Interviewer: The target is a general stress protein from Bacillales, and the binder is an antibody Fv with two chains, VH and VL. Each chain is numbered sequentially from its first residue.
Target: MTKRIDVENVVKAKETIEELVREGTHKEDIYVFSHETDLEDKMAEVFGTEEVGMKEQGVLNKIKNIFSKRGDELRDQFEALGLSEQSAREAEEVLDDGRLVIVVTSE
Starting design: VH: EVQLVESGGGLVQPGGSLRLSCAASGFTFSDYWMHWVRQAPGKGLEWIGEIFPEQGNTNVHEKFKDRFTISVDKAKNSAYLQMNSLRAEDTAVYYCTRERGPFSAGGGLGVWGQGTLVTVSS VL: DIQLTQSPSSLSASVGDRVTITCRASESKRKNRLILIQWYQQKPGKAPKLLIYANNNLQSGVPSRFSGSGSGTDFTLTISSLQPEDFATYYCQQHHRTSTFGQGTKLEIK

Backbone model:
């Protein structure tokens, strides 16, 4: 069952991702979306400021699905991940507000 | 300057073993996924596997997992490919590669070594 | 594993031409995933060079004449105005836990 989690900023995204990984979510099933063109740099900065425990928990292990995107391709991607058409539209509105959208997929 | 340098290639007989090394410099080695990719003469690219140096966890293609092992030595900023029970079809140039960033959509391979040739022949 | 099939296997074109190369992914048994395609250029005797990642993102330092597009299972690499230095073999790649490369497309310049 695909889940959508809207978060205010990269710090909150980090906290959410840490919880998901702790609960056993496979990291390649986590997709992070933002309209920010420097999302990867901001994520690296936020995760990189943690002490040893973060690295040992493997949160940075393989979060490979980070997107800085705009436009109609986003809706298609959200729907391909399993969001409804309405949820995909809502997610795009969240991104337009400058927030982030986390999508978690499963078998 | 970000740099990857492979070494350890050469001629080996069928059934033999060989360990390839990849020396990394210019970046925080423990933060990036490292991969091994090979290319047989005149052929395309073939992915072997990957490792995350901080934790040592690996994913190796099913084709290779019974004969090939990927490891790292964080103190030496180096990745290794141990190849056992080598066959003629393992003759190839072997590349080590690094993902473009610690958070890279799609796992794009942004940094490549020059490759090291392994020839399996009697 | 997802299989990637490139088309054409080879092509010839003139400087200034617009060139497209396609990559088609076999469908996976897994649902609710994105197939994300990287494109690489490789010249004889050299390591591959990343051009495009995650379908349509231009890698730093790559000329803007290169672009990627596509979604689902059908993807393209486009060179908008072919230059002499673009003579090379091009590979698509996807990665989700494991990686697959396409078989390659050799671009020859007339």
How does that design sit?

Designer: Everything here is prediction, structures and outcomes alike; nothing has been measured. In the model, VH covers the target's Asn61-Lys64 loop and the helix around Met43 and Phe47. VH Phe103, in CDR-H3, packs on target Met43, Ala44, Phe47, Leu60, Ile63 and Ile66. VL leans on target Tyr31, Phe67, Gln77 and Leu81, chiefly through Leu34. Charges pair around this: VH Glu50 and Glu99 with target Lys64, VH Arg100 with target Glu40, and VL Arg30 and Arg97 with target Asp29.

Interviewer: Take VH F52L, in CDR-H2. What happens?

Designer: Computed binding stays about level, so the starting design remains the parent. Phe52 packs on target Leu60 and Asn61, while Leu52 only grazes Asn61. VH Phe103 also swaps a contact with target Leu60 for one with Lys62. Leu is smaller but still hydrophobic, which may be why the lost contact costs so little.

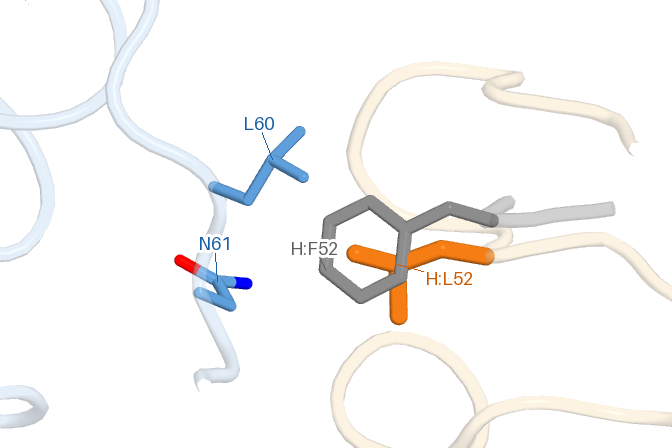
VH F52L beside target Leu60 and Asn61, with the old side chain gray, the new one orange and the target's residues blue. These views use one predicted model apiece and draw its polar contacts as dashes; the text goes by what most predictions agree on, which may be fewer bonds.

Interviewer: And VH N57R, also in CDR-H2?

Designer: This mutant ranks level with the parent, which stays. Asn57 hydrogen-bonds target Asn61; Arg57 packs on that residue instead, but brings its positive charge close to target Lys27. The new packing probably offsets the lost hydrogen bond and the like charges.

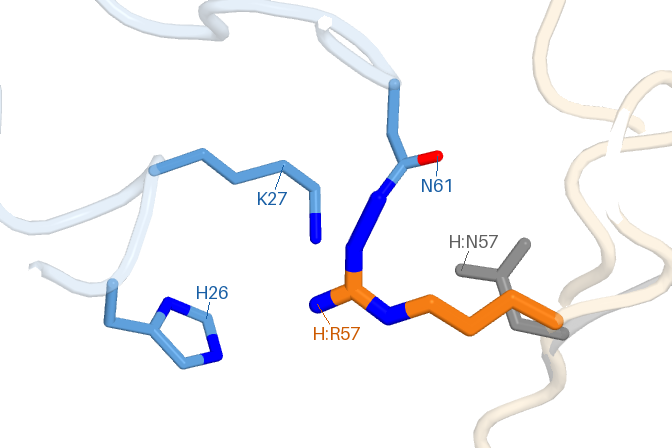
VH N57R near target His26, Lys27 and Asn61.

Interviewer: Now VH N57R / VL N32H / VL L34I, the last two in CDR-L1.

Designer: The triple mutant is computed to be unfavorable, and the parent is kept. VL His32 adds a hydrogen bond to the backbone of target Leu81, and VL Ile34 keeps Leu34's packing but loses its backbone hydrogen bond to target Tyr31. VH Arg57 now merely brushes Lys27, and VH Trp33 no longer packs on Asn61. Those losses may outweigh the gain, but the predictions don't say which mutation is to blame.

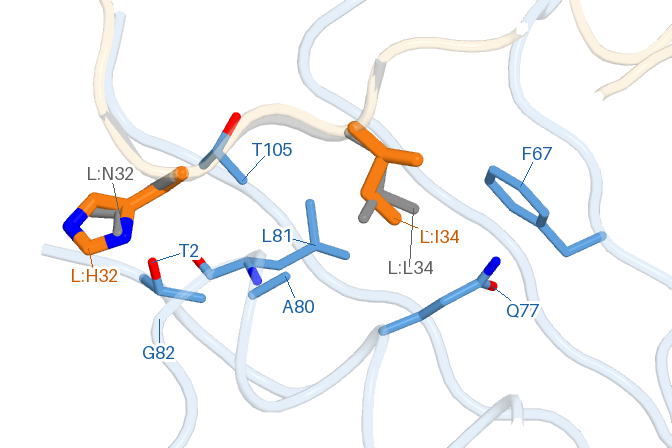
VL L34I and VL N32H near target Thr2, Phe67, Gln77, Ala80, Leu81, Gly82 and Thr105.

Interviewer: What about VL N57W, in CDR-L2?

Designer: No real change is predicted, and the parent stands. Asn57 makes only slight contact with target Lys69, whereas Trp57 packs on target Thr37 and Phe67. Elsewhere, VH Glu54 stops packing on target Lys55. The large aromatic ring finds new surface, yet the contacts don't explain why that brings no benefit.

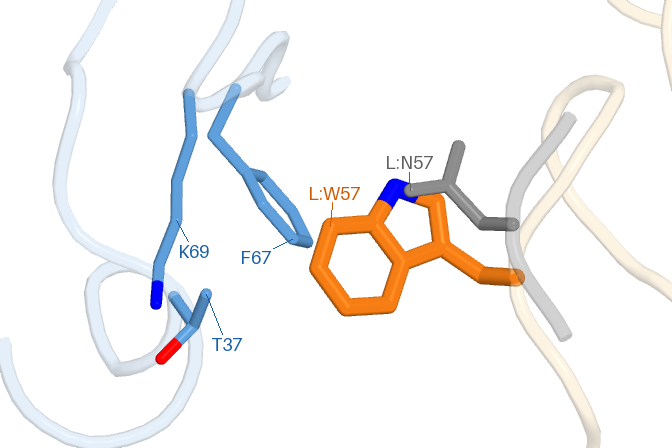
VL N57W near target Thr37, Phe67 and Lys69.

Interviewer: Next, VH Q55N / VL L36Y / VL N56R, in CDR-H2, CDR-L1 and CDR-L2.

Designer: Together they leave computed binding about where it was, so the parent carries on. VH Gln55 hydrogen-bonds the backbone of target Lys55 and Glu56; the shorter Asn55 only skims the surface there. VL Tyr36 packs on target Ile66 rather than Phe67. VL Arg56 forms a salt bridge with target Glu73, replacing Asn56's hydrogen bonds to Lys69 and Glu73. Gains and losses may simply cancel.

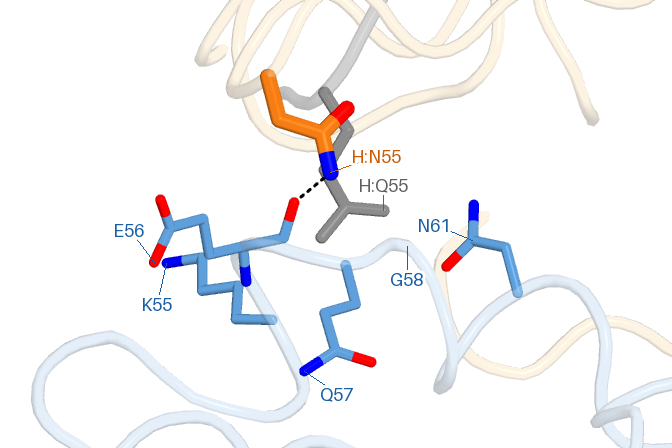
VH Q55N near target Lys55, Glu56, Gln57, Gly58 and Asn61.

Interviewer: And VH W33Q / VH F103Y / VL L34F, in CDR-H1, CDR-H3 and CDR-L1?

Designer: That combination ranks lower, and the parent is retained. VH Trp33 packs on target Asn61, Lys62 and Lys64; Gln33 keeps only a hydrogen bond to Lys64. VH Tyr103 holds most of Phe103's packing but loses Ile63. VL Phe34 adds target Phe33 but gives up the backbone hydrogen bond to Tyr31. Losing Trp33's broad aromatic surface is a plausible cause, though the three changes aren't separated.

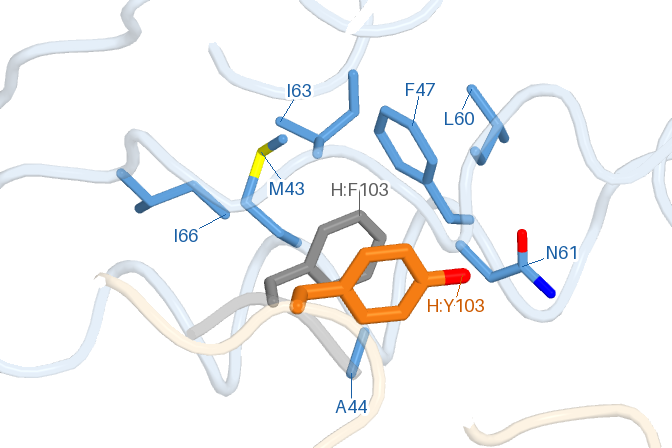
VH F103Y near target Met43, Ala44, Phe47, Leu60, Asn61, Ile63 and Ile66.

Interviewer: Then VH F52Y / VH E54K / VL N32H, two in CDR-H2 and one in CDR-L1.

Designer: A predicted gain, and this mutant becomes the new parent. VH Tyr52 packs on target Val59 and Asn61, where Phe52 packs on Leu60 and Asn61. VH Glu54 packs on target Lys55; Lys54 lies lightly against Gly48 and Glu51. VL His32 keeps target Leu81 and Thr105 and adds Gly82. Swapping an acid for a base near acidic Glu51 may help, but no single mutation can claim the credit.

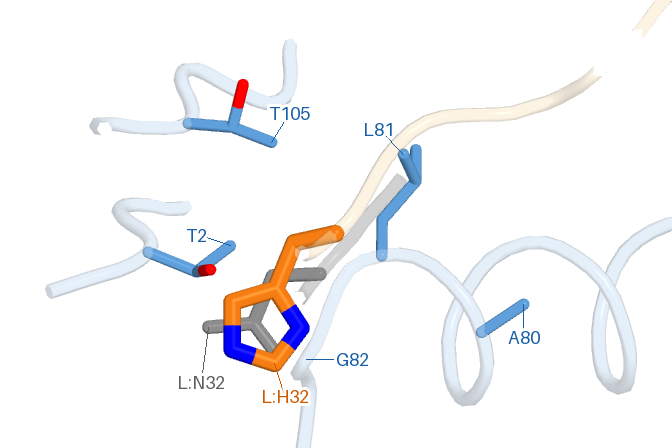
VL N32H near target Thr2, Ala80, Leu81, Gly82 and Thr105.

Interviewer: From that parent, try VL L34I alone.

Designer: It ranks higher again, so Ile34 is carried forward in the new parent. Ile34 keeps the backbone hydrogen bond to target Tyr31 and the packing on Tyr31, Gln77 and Leu81, and adds Phe67. Ile is as greasy as Leu but differently branched, so it may simply fit this hydrophobic patch better. In the earlier triple mutant, the same change came without that backbone hydrogen bond.

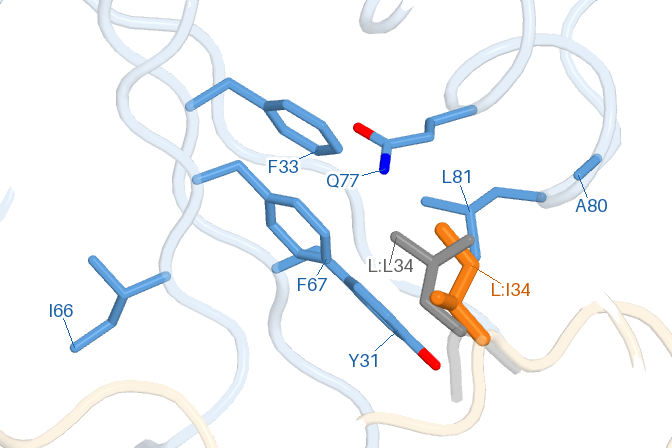
VL L34I near target Tyr31, Phe33, Ile66, Phe67, Gln77, Ala80 and Leu81.

Interviewer: Now VH S104I / VH G106A / VL Y53H, two in CDR-H3 and one in the VL framework.

Designer: Computed binding goes down sharply, and the parent stays. VH Ile104 actually gains packing on target Met43, Phe47, Ile63 and Asn65. But VH Ala106 loses Gly106's backbone hydrogen bond with Lys64, the whole pose shifts, and VH Tyr52 lets go of Val59 and Asn61. The extra bulk in CDR-H3 may force that shift; which mutation matters most is unresolved.

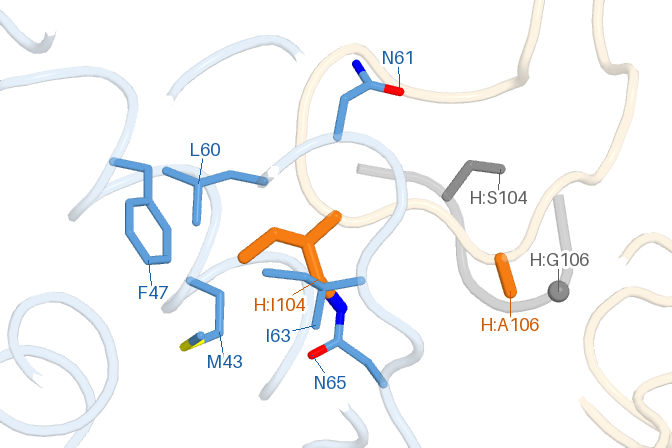
VH S104I and VH G106A near target Met43, Phe47, Leu60, Asn61, Ile63 and Asn65, with the old binder laid onto the new pose.

Interviewer: And VH K54H / VH P102N / VH G106L, in CDR-H2 and CDR-H3?

Designer: A large predicted loss, so the parent is unchanged. VH Lys54 hydrogen-bonds the backbone of target Gly48 and packs on Glu51; His54 packs on Glu56 instead. VH Asn102 keeps the backbone hydrogen bond to Asn61 but not Pro102's packing on Ala44. VH Leu106, like Ala106 before it, lacks the backbone hydrogen bond with Lys64, and the pose moves. Bulk at position 106 is again a suspect, not a proven cause.

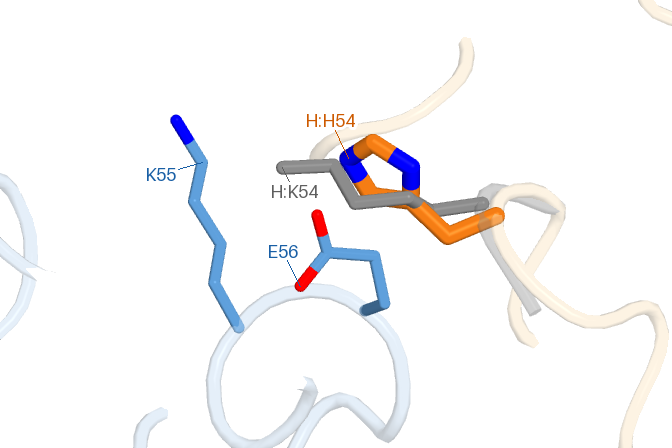
VH K54H near target Lys55 and Glu56, with the old binder laid onto the new pose.

Interviewer: What does VH D31H do, in CDR-H1?

Designer: Next to nothing: it ranks level, and the parent remains. In this parent Asp31 only just reaches target Asn61, and so does His31. With so little contact at stake, even a change of charge probably has little to act on.

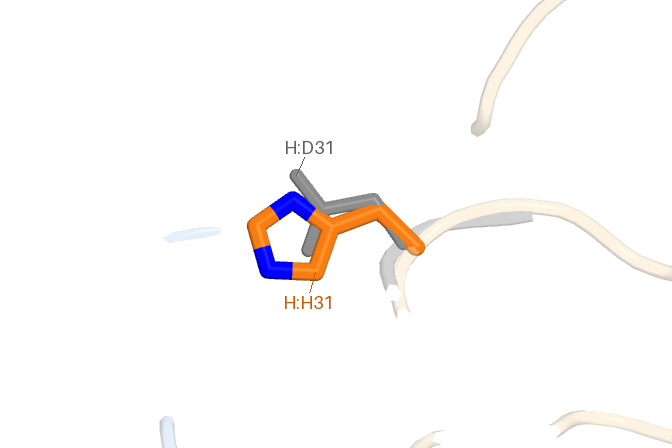
VH D31H in close-up, with no target residue close enough to be drawn.

Interviewer: Consider VL L36H / VL N56G / VL R97L, one in each VL CDR.

Designer: This mutant is computed to be highly unfavorable, and the parent holds. In the parent, Leu36 packs on target Phe67, Asn56 hydrogen-bonds Lys69 and Glu73, and Arg97 forms a salt bridge with Glu28. The mutant's placement is too uncertain for its contacts to be read. Leu97 cannot replace Arg97's positive charge, which may contribute, but the three effects can't be told apart.

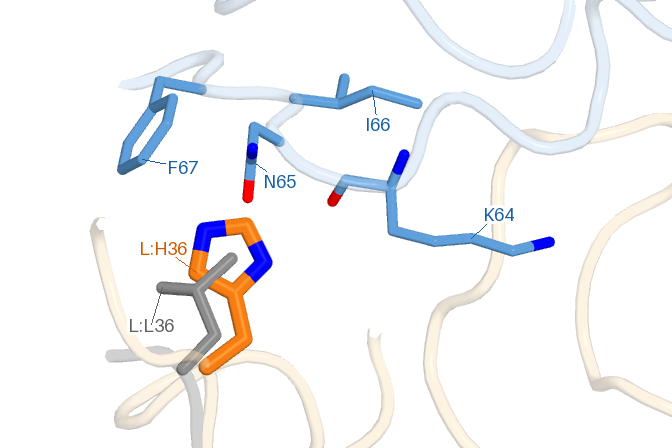
VL L36H near target Lys64, Asn65, Ile66 and Phe67, with the mutant laid onto the earlier design's pose.

Interviewer: Then VH Y52Q / VH F103N / VL Y53F, in CDR-H2, CDR-H3 and the VL framework.

Designer: Another steep predicted loss; the parent stays. VH Gln52 only touches target Gly58, losing Tyr52's contacts with Val59 and Asn61. VH Asn103 keeps Ala44 and Leu60 but drops Glu40, Met43, Phe47, Asn61 and Ile66. VL residue 53 grazes Glu40 either way. The pose shifts too. Two aromatic side chains give way to polar ones, a likely reason, though their shares are unknown.

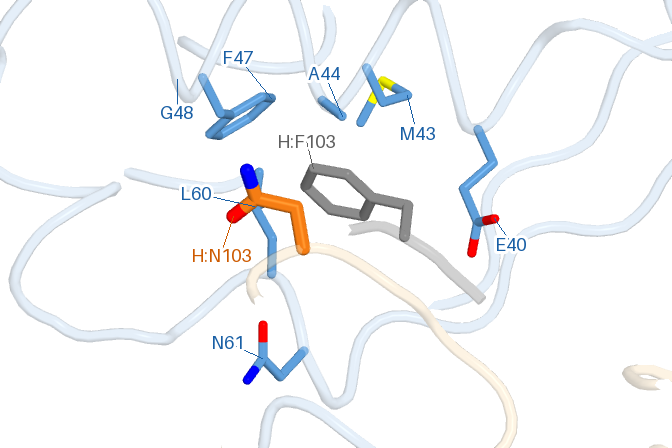
VH F103N near target Glu40, Met43, Ala44, Phe47, Gly48, Leu60 and Asn61.

Interviewer: And VL R30A / VL R33S / VL I34N, all in CDR-L1?

Designer: The mutant ranks far lower, leaving the parent in place. Ala30 gives up Arg30's salt bridge with target Asp29. Ser33, like Arg33, has only marginal contact. Asn34 keeps Gln77 and Leu81 but loses Tyr31, both the packing and the backbone hydrogen bond, along with Phe67. Polar Asn probably suits that greasy patch poorly, but the lost charge pair may count as well.

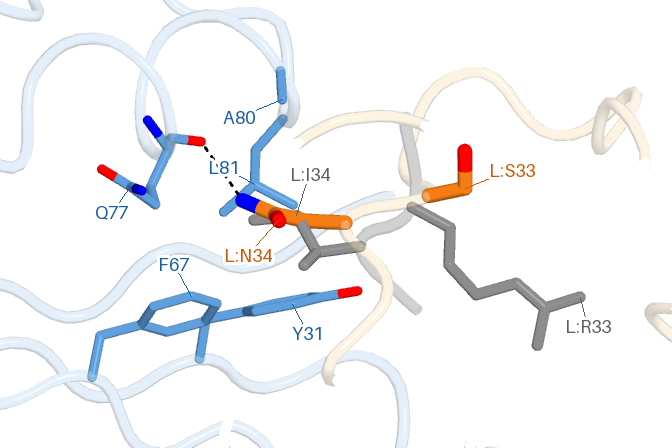
VL I34N and VL R33S near target Tyr31, Phe67, Gln77, Ala80 and Leu81.

Interviewer: Suppose VH F103S is made by itself.

Designer: Computed binding falls heavily, and the parent is kept. Ser103 packs only on target Leu60 and hydrogen-bonds Asn65, while Phe103's contacts with Glu40, Met43, Ala44, Phe47, Asn61 and Ile66 disappear. The pose shifts as well. Here the loss does trace to position 103: a small polar side chain presumably can't fill the space of an aromatic ring.

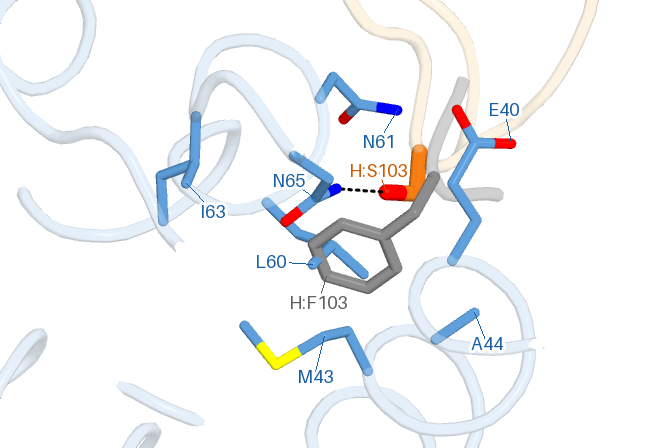
VH F103S near target Glu40, Met43, Ala44, Leu60, Asn61, Ile63 and Asn65.

Interviewer: And VH Y52D alone?

Designer: It is computed to be unfavorable, though less severely than F103S, and the parent stands. Asp52 has no lasting contact with the target, while Tyr52 packs on Val59 and Asn61 and hydrogen-bonds Asn61. As the pose moves, VH Trp33 loses Val59 and its hydrogen bond to Asn61. Asp is short and charged, so it likely offers neither Tyr's aromatic surface nor the greasiness of Leu, which is tolerated here in the starting design.

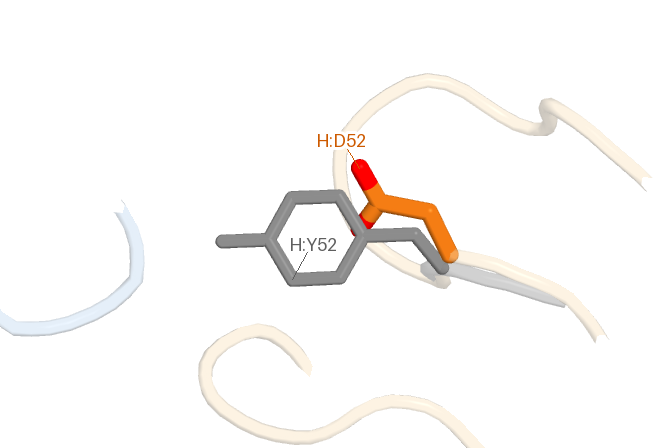
VH Y52D in close-up, with the old binder laid onto the new pose and no target residue close enough to be drawn.

Interviewer: Which design is best overall?

Designer: The parent carrying VH F52Y / VH E54K / VL N32H / VL L34I, which ranks far above the starting design in the predictions.
Final design: VH: EVQLVESGGGLVQPGGSLRLSCAASGFTFSDYWMHWVRQAPGKGLEWIGEIYPKQGNTNVHEKFKDRFTISVDKAKNSAYLQMNSLRAEDTAVYYCTRERGPFSAGGGLGVWGQGTLVTVSS VL: DIQLTQSPSSLSASVGDRVTITCRASESKRKHRIILIQWYQQKPGKAPKLLIYANNNLQSGVPSRFSGSGSGTDFTLTISSLQPEDFATYYCQQHHRTSTFGQGTKLEIK

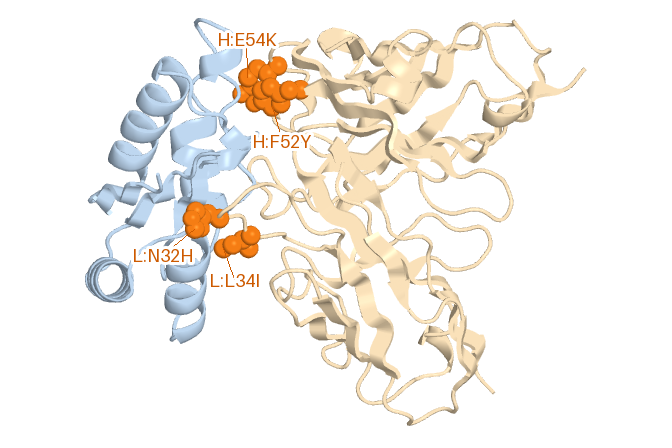
The whole final complex, with the target pale blue, the binder pale orange and the side chains that differ from the start shown as orange spheres.

Interviewer: So what does this target want from a binder?

Designer: The predictions favor a large aromatic at VH 103, set among target Met43, Ala44, Phe47, Leu60 and Ile66. Phe is the best tried; Ser alone is very costly, and Asn and Tyr appear only in lower-ranked groups. At VL 34 they favor a branched aliphatic, Ile over Leu, against Tyr31, Phe67 and Leu81; Phe and Asn there also come only in groups that lose.

At VH 52, Tyr belongs to the best design and Asp is unfavorable, but Leu matches Phe in the starting design, so an aromatic isn't strictly required. Lys at VH 54 and His at VL 32 arrive with Tyr52, so their own value is unsettled. Keeping Gly at VH 106 looks prudent, since both groups that replace it lose its hydrogen bond with Lys64 and rank far lower.

Around that core, the model pairs acids at VH 50 and 99 with target Lys62 and Lys64, and bases at VH 100, VL 30 and VL 97 with Glu40, Asp29 and Glu28. Keeping those charges matched is sensible, though no mutation tests one alone. VH 31, VH 57 and VL 57 look tolerant to the single changes tried. Above all, avoid small or polar side chains at VH 103 and an acid at VH 52.